# Editing a minibinder against a four-helix bundle protein

The starting design was a three-helix minibinder of 63 residues, set against a four-helix bundle protein from Chloroflexota. Nothing here was made or tested in a lab: the structures and the binding effects are all predictions.

Target sequence: MSDKFVKFEDWEKTVPDFIKKDSLWESLYYRVALYLYDLVWDDCEILQKDFRAKNNVGQVVRSSGGISANMEEAAGRGIGTPDYVRILKISLDEIRETRGWYYRSRHALPSELLEHRFKVIDRLKALVVNTLNSHKGNLGKKK

Starting binder: QPLSRLERAAPETWDRIPGLTDEDKAERLRFVRTVLRISEAFKHFDPDGDDEGFDAILAAAVA

Folding the sequences together gives this model.
Amino acid sequence: MSDKFVKFEDWEKTVPDFIKKDSLWESLYYRVALYLYDLVWDDCEILQKDFRAKNNVGQVVRSSGGISANMEEAAGRGIGTPDYVRILKISLDEIRETRGWYYRSRHALPSELLEHRFKVIDRLKALVVNTLNSHKGNLGKKK
Amino acid sequence: QPLSRLERAAPETWDRIPGLTDEDKAERLRFVRTVLRISEAFKHFDPDGDDEGFDAILAAAVA
């Protein structure tokens, strides 16, 4: 399984230094979100070839891109602020939606690939959920 | 030891917030350090690795 898919460590080596110099790069959840997007990009070549599955391409590209994009916006609001927490929760919503598009795409993707992608998505979700749960203002409160 | 880039960059956004107390800033810095601790706990991110090992490492990092 691991020998068939791009490993996170190998993917990291491909990322240019001008991206790695951003302070947000120090956050694992941000690196994993970018890694997931590149996996989505590759998987969309498969989806594009299936007449029914190609309709999922636009959706999963948008939702998976929204994960890291909202992390960037959240950081811009100031890590640890209420706005940061609110916008990072939007990234969590995009993680959930991306998971849904992979399940809906299961008819056009190999089962080993799906298993790998679900593991990446679910671990990204755990990183973000645990980050949010460590914030004092996120103790189950709505606002 | 020098501050990480994230520890240096985060306070710059706080300085624009009127009325933020020193206690508020300290709490936000502790949160930034929790983000870093989670990130440092996973020297290698391996989705094919043991789920129980992943969960245990994550739980320890946020404790």

The binder's first helix used R5 and L6 to meet the target around S23 and E26. Its second helix ran from the target's I79–T81 loop to target L28. The following loop reached toward target F8 and K119, and the third helix laid F54 and L58 along the target helix carrying R123, A126, L127 and N130.

Each design added edits to the best design so far and was compared with it. Edits always refer to binder residues.

## F54G

The predicted effect of F54G on binding was unfavorable. In the third helix, F54 had rested on target R123, A126 and L127, whereas glycine only grazed R123. Binder I57 picked up A126 and L127, but apparently could not make up for the ring. Glycine also tends to destabilize helices. The edit was dropped.

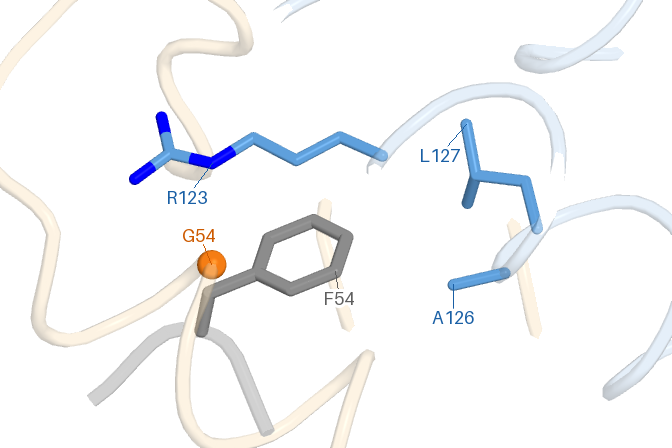
F54G beside target R123, A126 and L127, with the old side chain in gray, the new one in orange and the target's residues in blue. Here and below, any dashes link polar atoms that lie close in one sampled model; the text goes by what most predictions agree on, which may be fewer bonds.

## F54M

Applied to the same starting binder, F54M was predicted to be detrimental. Methionine kept the contact with target R123 but lost A126 and L127. A flexible hydrophobic chain seemed to cover this patch less well than a flat ring, so F54 stayed.

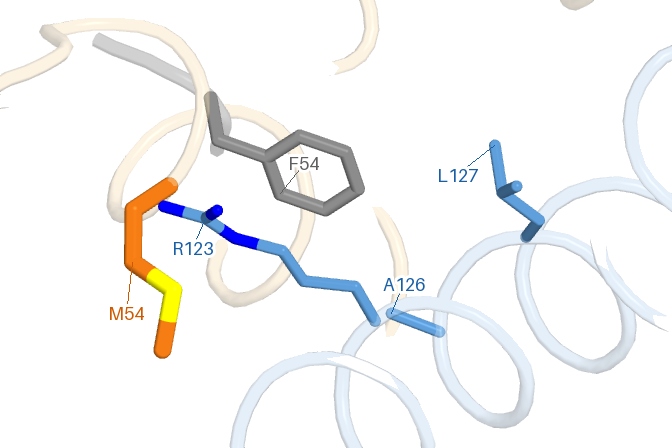
F54M with target R123, A126 and L127.

## L58Y

The L58Y mutant was expected to bind much less avidly than the starting design. One helical turn beyond F54, leucine had touched target A126, L127 and N130. Tyrosine gave up A126 and added a hydrogen bond to the backbone of target T131. Its bulk may have fitted poorly, new bond or not, and it was set aside.

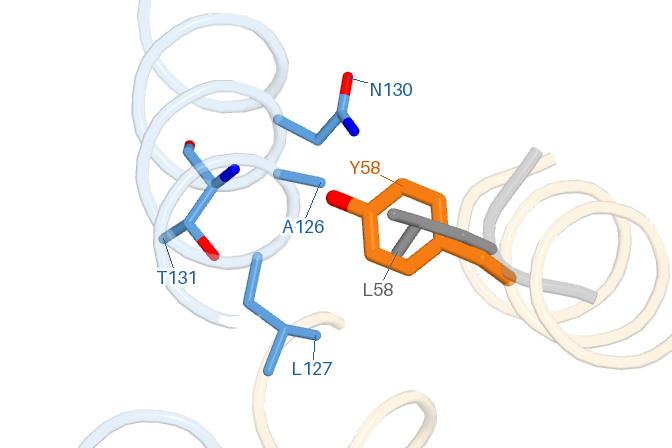
L58Y with target A126, L127, N130 and T131.

## F31Q

With F31Q, the modelled binder bound the target far more readily. In the second helix, F31 had sat among target I79, G80, Y84, T131 and H135. Glutamine touched only G80 and H135 of these, but formed hydrogen bonds with H135 and the backbone of target S134. This partly polar site may have favored a slimmer side chain, with the hydrogen bonds a possible bonus. F31Q became the best design so far.

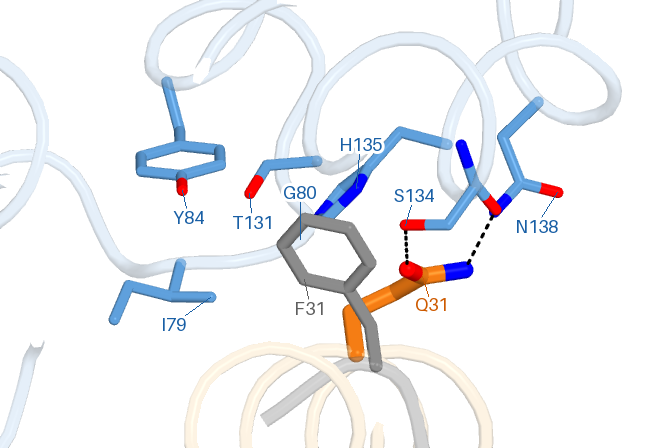
F31Q among target I79, G80, Y84, T131, S134 and H135.

## L36A

For L36A, the computed effect on binding was strongly unfavorable. This second-helix leucine had leaned on target E26, while alanine made no lasting contact. The binder shifted, and its R5 lost the hydrogen bonds to the backbone of target K20 and K21. Leucine probably helped seat that end of the interface, and it was retained.

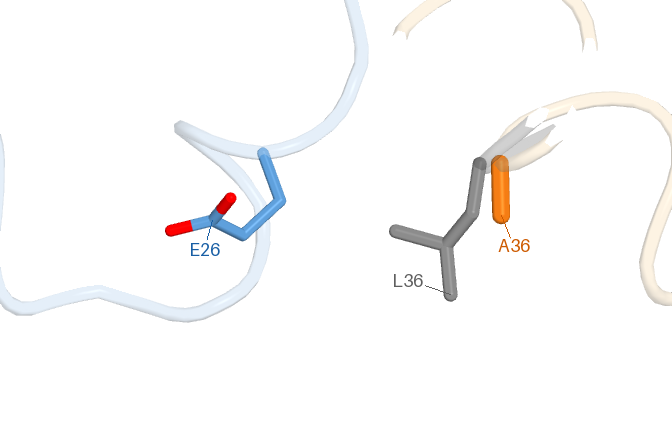
L36A next to target E26.

## P47L

P47L was predicted to benefit binding. In the loop between the second and third helices, proline had touched target K119 and V120. Leucine instead reached target F8, V32 and R123, and its backbone hydrogen-bonded to R123. Binder D46 also gained a salt bridge to target K7. A longer hydrophobic side chain on a less constrained backbone plausibly let the loop settle onto this patch. The edit joined F31Q in the best design so far.

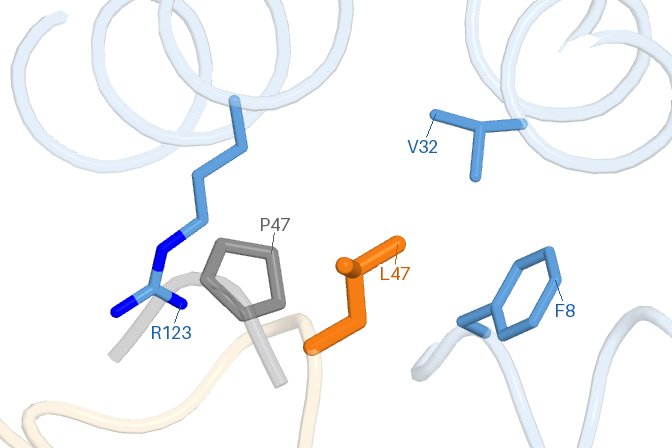
P47L with target F8, V32 and R123, the old binder laid onto the new pose.

## R5K

The R5K mutant was expected to bind about as well as the best design so far. In the first helix, arginine had hydrogen-bonded to the backbone of target K20 and K21 and formed a salt bridge with target E26. Lysine lost the K20 bond and the salt bridge, but kept the K21 bond and still lay against target S23 and E26. That was apparently enough, though with no gain R5 stayed.

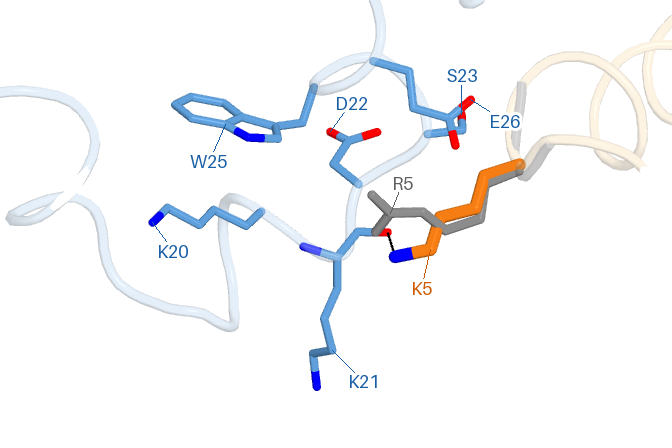
R5K near target K20, K21, S23 and E26.

## F54W

Carrying F54W, the binder was predicted to bind far less readily. Tryptophan touched target R123 and L127 but not A126, and binder Q31 lost its hydrogen bond to target S134. The larger ring may have disturbed the fit beyond its own site. Like glycine and methionine, it missed part of the patch that phenylalanine covered, and it was rejected.

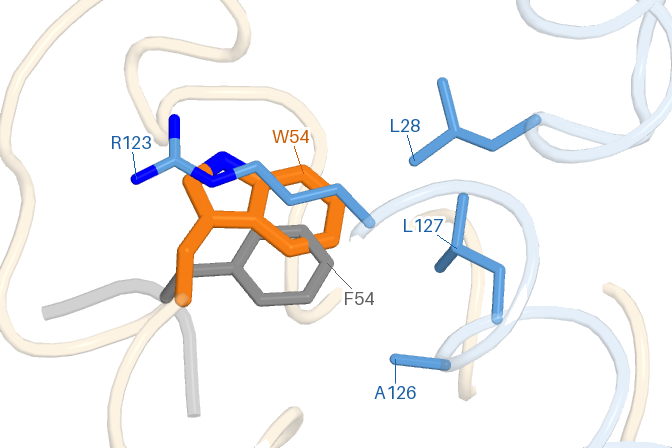
F54W with target L28, R123, A126 and L127.

## Q31F+F42L

The modelled effect of Q31F+F42L on binding was unfavorable. Restoring F31 brought back contacts with target I79, Y84 and T131, at the cost of glutamine's hydrogen bonds. Later in the second helix, F42 had touched target L28 and L127, and leucine kept only L28. The earlier F31Q result made position 31 a likely contributor, but F42L was never tried alone. Neither edit was kept.

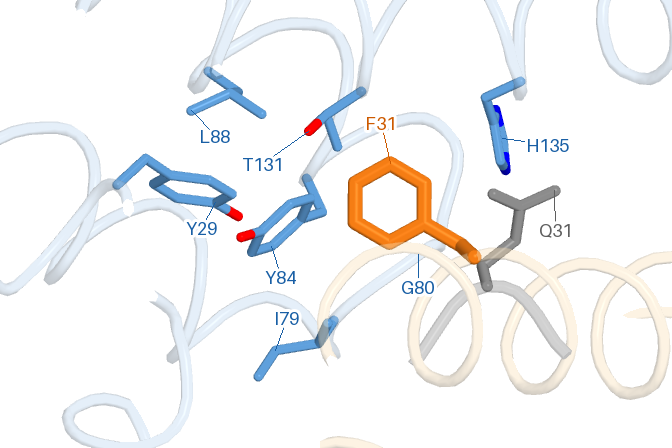
Q31F among target I79, G80, Y84, T131 and H135.

## L6K+L47T

Together, L6K+L47T were predicted to be very detrimental. In the first helix, L6 had touched target S23 and made a backbone hydrogen bond to target E26. In the loop, L47 had rested on target F8, V32 and R123. The variant could not be placed reliably, so its contacts were unknown. Both edits replaced leucine with something more polar, and either could have been responsible. Both were discarded.

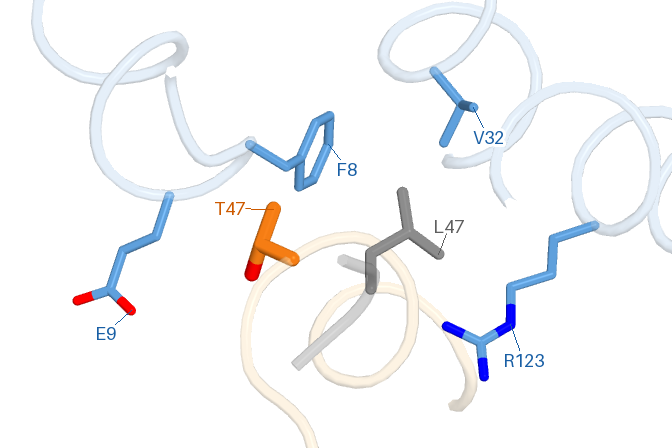
L47T with target F8, E9, V32 and R123, the variant laid onto the earlier design's pose.

## L6A+E27K

The L6A+E27K mutant was expected to bind less avidly than the best design so far. Alanine lost leucine's hold on target S23 and only brushed target E26. In the second helix, E27 had had no consistent partner, and lysine just skimmed target L139. Trimming L6 was a plausible cause, but the charge reversal could also have mattered. The pair was dropped.

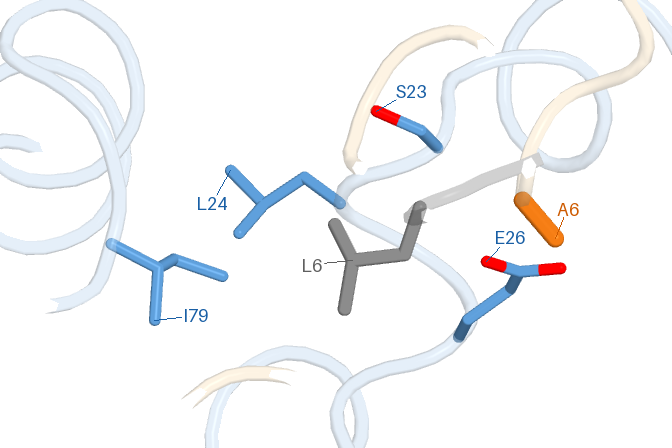
L6A near target S23, L24, E26 and I79.

## L58M

With L58M, predicted binding was about as before. Methionine kept target L127 and N130 and let go of A126. Tyrosine had also lost A126, so that loss alone was unlikely to explain its large penalty. The position seemed to accept an aliphatic chain more easily than a bulky ring. L58 remained.

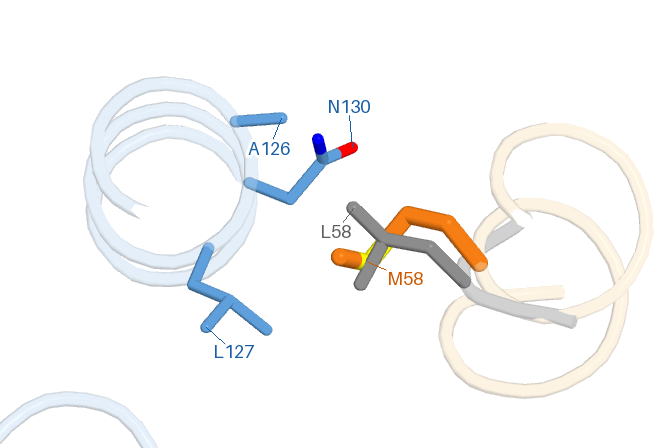
L58M with target A126, L127 and N130.

## L6Y+L47P

For L6Y+L47P, the computed effect on binding was strongly unfavorable. Tyrosine made no stable target contact, and neighboring binder R5 no longer lay against target S23 and E26. Proline gave up target F8 and V32 and scarcely reached R123. Undoing P47L probably contributed, although the share belonging to L6Y could not be isolated. Both leucines stayed.

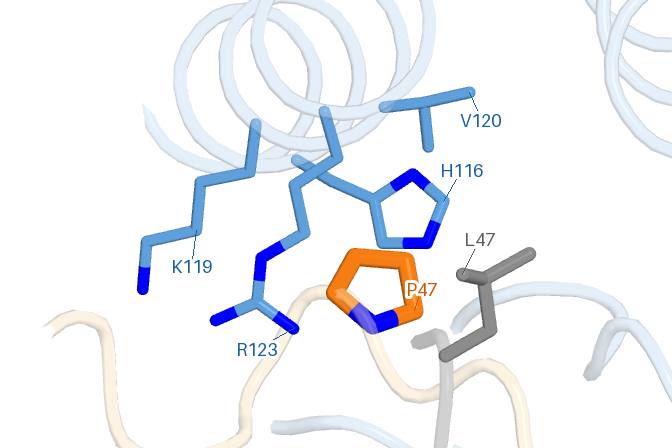
L47P with target H116, K119, V120 and R123, the old binder laid onto the new pose.

## I38N

I38N was predicted to be highly detrimental to binding. This second-helix isoleucine had only lightly touched target L127 and T131, yet the asparagine variant had no dependable pose. Such slight contacts did not explain the result. Isoleucine may have supported the binder's own fold, a role that polar asparagine would fill poorly. The edit was not kept.

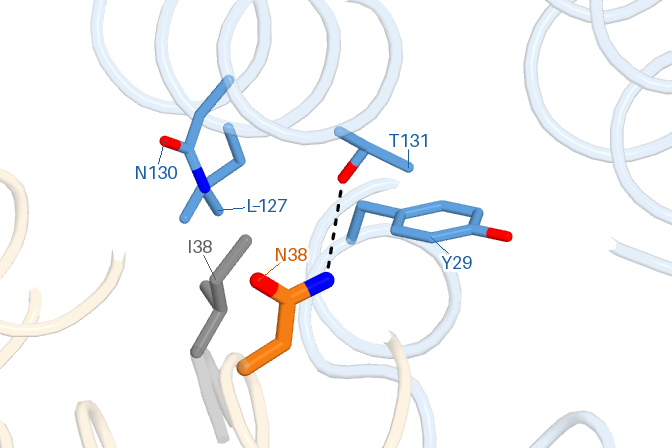
I38N near target Y29, L127, N130 and T131.

## R28Y

The R28Y mutant was expected to bind much less avidly. From the second helix, arginine had lain against target G80 and T81, but tyrosine found no steady partner. The binder moved, and its R5 lost contact with target K20 and K21. A rigid ring may have been hard to accommodate beside the target's loop, and it was rejected.

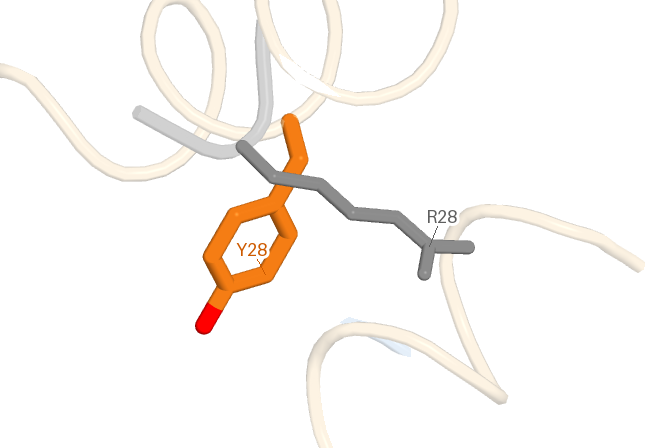
R28Y, with the old binder laid onto the new pose and no target residue close enough to draw.

## R28S+Q31L

With R28S+Q31L, the modelled binder bound more readily. Serine kept target G80, let go of T81 and hydrogen-bonded to the backbone of target I79. Leucine gave up glutamine's hydrogen bonds but touched target I79, G80, Y84, T131, S134 and H135. Binder I17 and L20 also gained contacts with target R77 and T81, respectively.

A small residue at 28 may have let the target's loop nestle closer, while leucine filled the adjacent site without phenylalanine's bulk. Neither edit was tried alone, so the credit belonged to the pair, which was carried into the new best design so far.

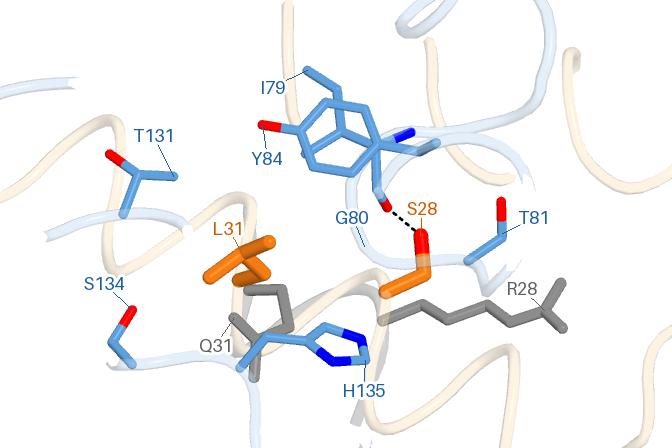
R28S+Q31L with target I79, G80, T81, Y84, T131, S134 and H135.

## E27D+D48E

The predicted effect of E27D+D48E on binding was unfavorable. E27 had by now been grazing target G80, H135 and K136, while aspartate touched H135 and hydrogen-bonded to target N138. In the binder's loop, glutamate at 48 kept aspartate's hydrogen bonds to target H116 and K119 and added one to target Y35, but lost the salt bridge to target K7.

Binder D46 lost its own bridge to K7, and binder L31 slipped off target I79 and S134. Both edits preserved charge, so side-chain length presumably mattered at one site or both. Neither was kept.

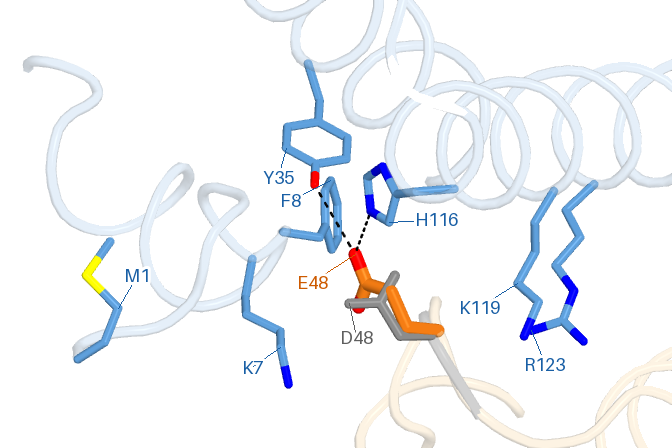
D48E with target M1, K7, F8, Y35, H116, K119 and R123.

## The final design

The best design overall differed from the start by R28S+F31L+P47L, with position 31 having passed through glutamine. It was predicted to bind far better than the starting design, with a confidently modelled interface.

Final binder: QPLSRLERAAPETWDRIPGLTDEDKAESLRLVRTVLRISEAFKHFDLDGDDEGFDAILAAAVA

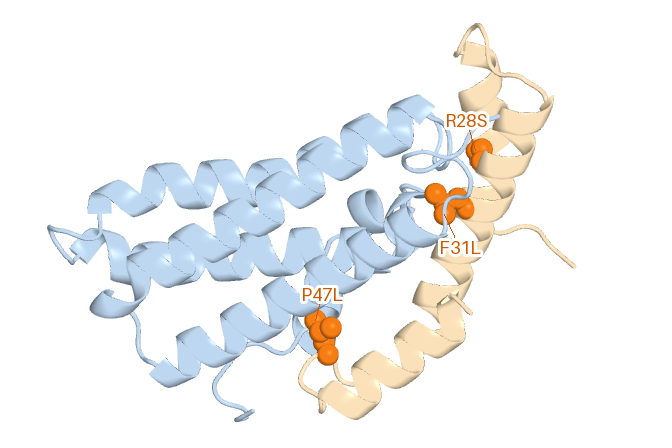
The final complex, with the target in pale blue, the binder in pale orange and the side chains that differ from the start as orange spheres.

## What this target wants from a binder

The predictions favored well-fitted hydrophobic side chains at several binder positions: phenylalanine at 54 over target R123, A126 and L127, leucine or methionine at 58, leucine at 47 against target F8 and V32, and leucine at 36 beside target E26. Near the target's I79–T81 loop, they favored glutamine over phenylalanine at 31, and serine at 28 paired with leucine at 31 over the arginine and glutamine combination.

Binder position 5 accepted arginine or lysine. Binder L6 and the aspartates at 46 and 48, which faced target K7, looked worth keeping, though that evidence came from paired edits and contacts.

The predictions argued against tyrosine at 28 or 58, tryptophan, methionine or glycine at 54, alanine at 36 and asparagine at 38. Across the run, side-chain size and shape seemed a better guide to predicted binding than added hydrogen bonds.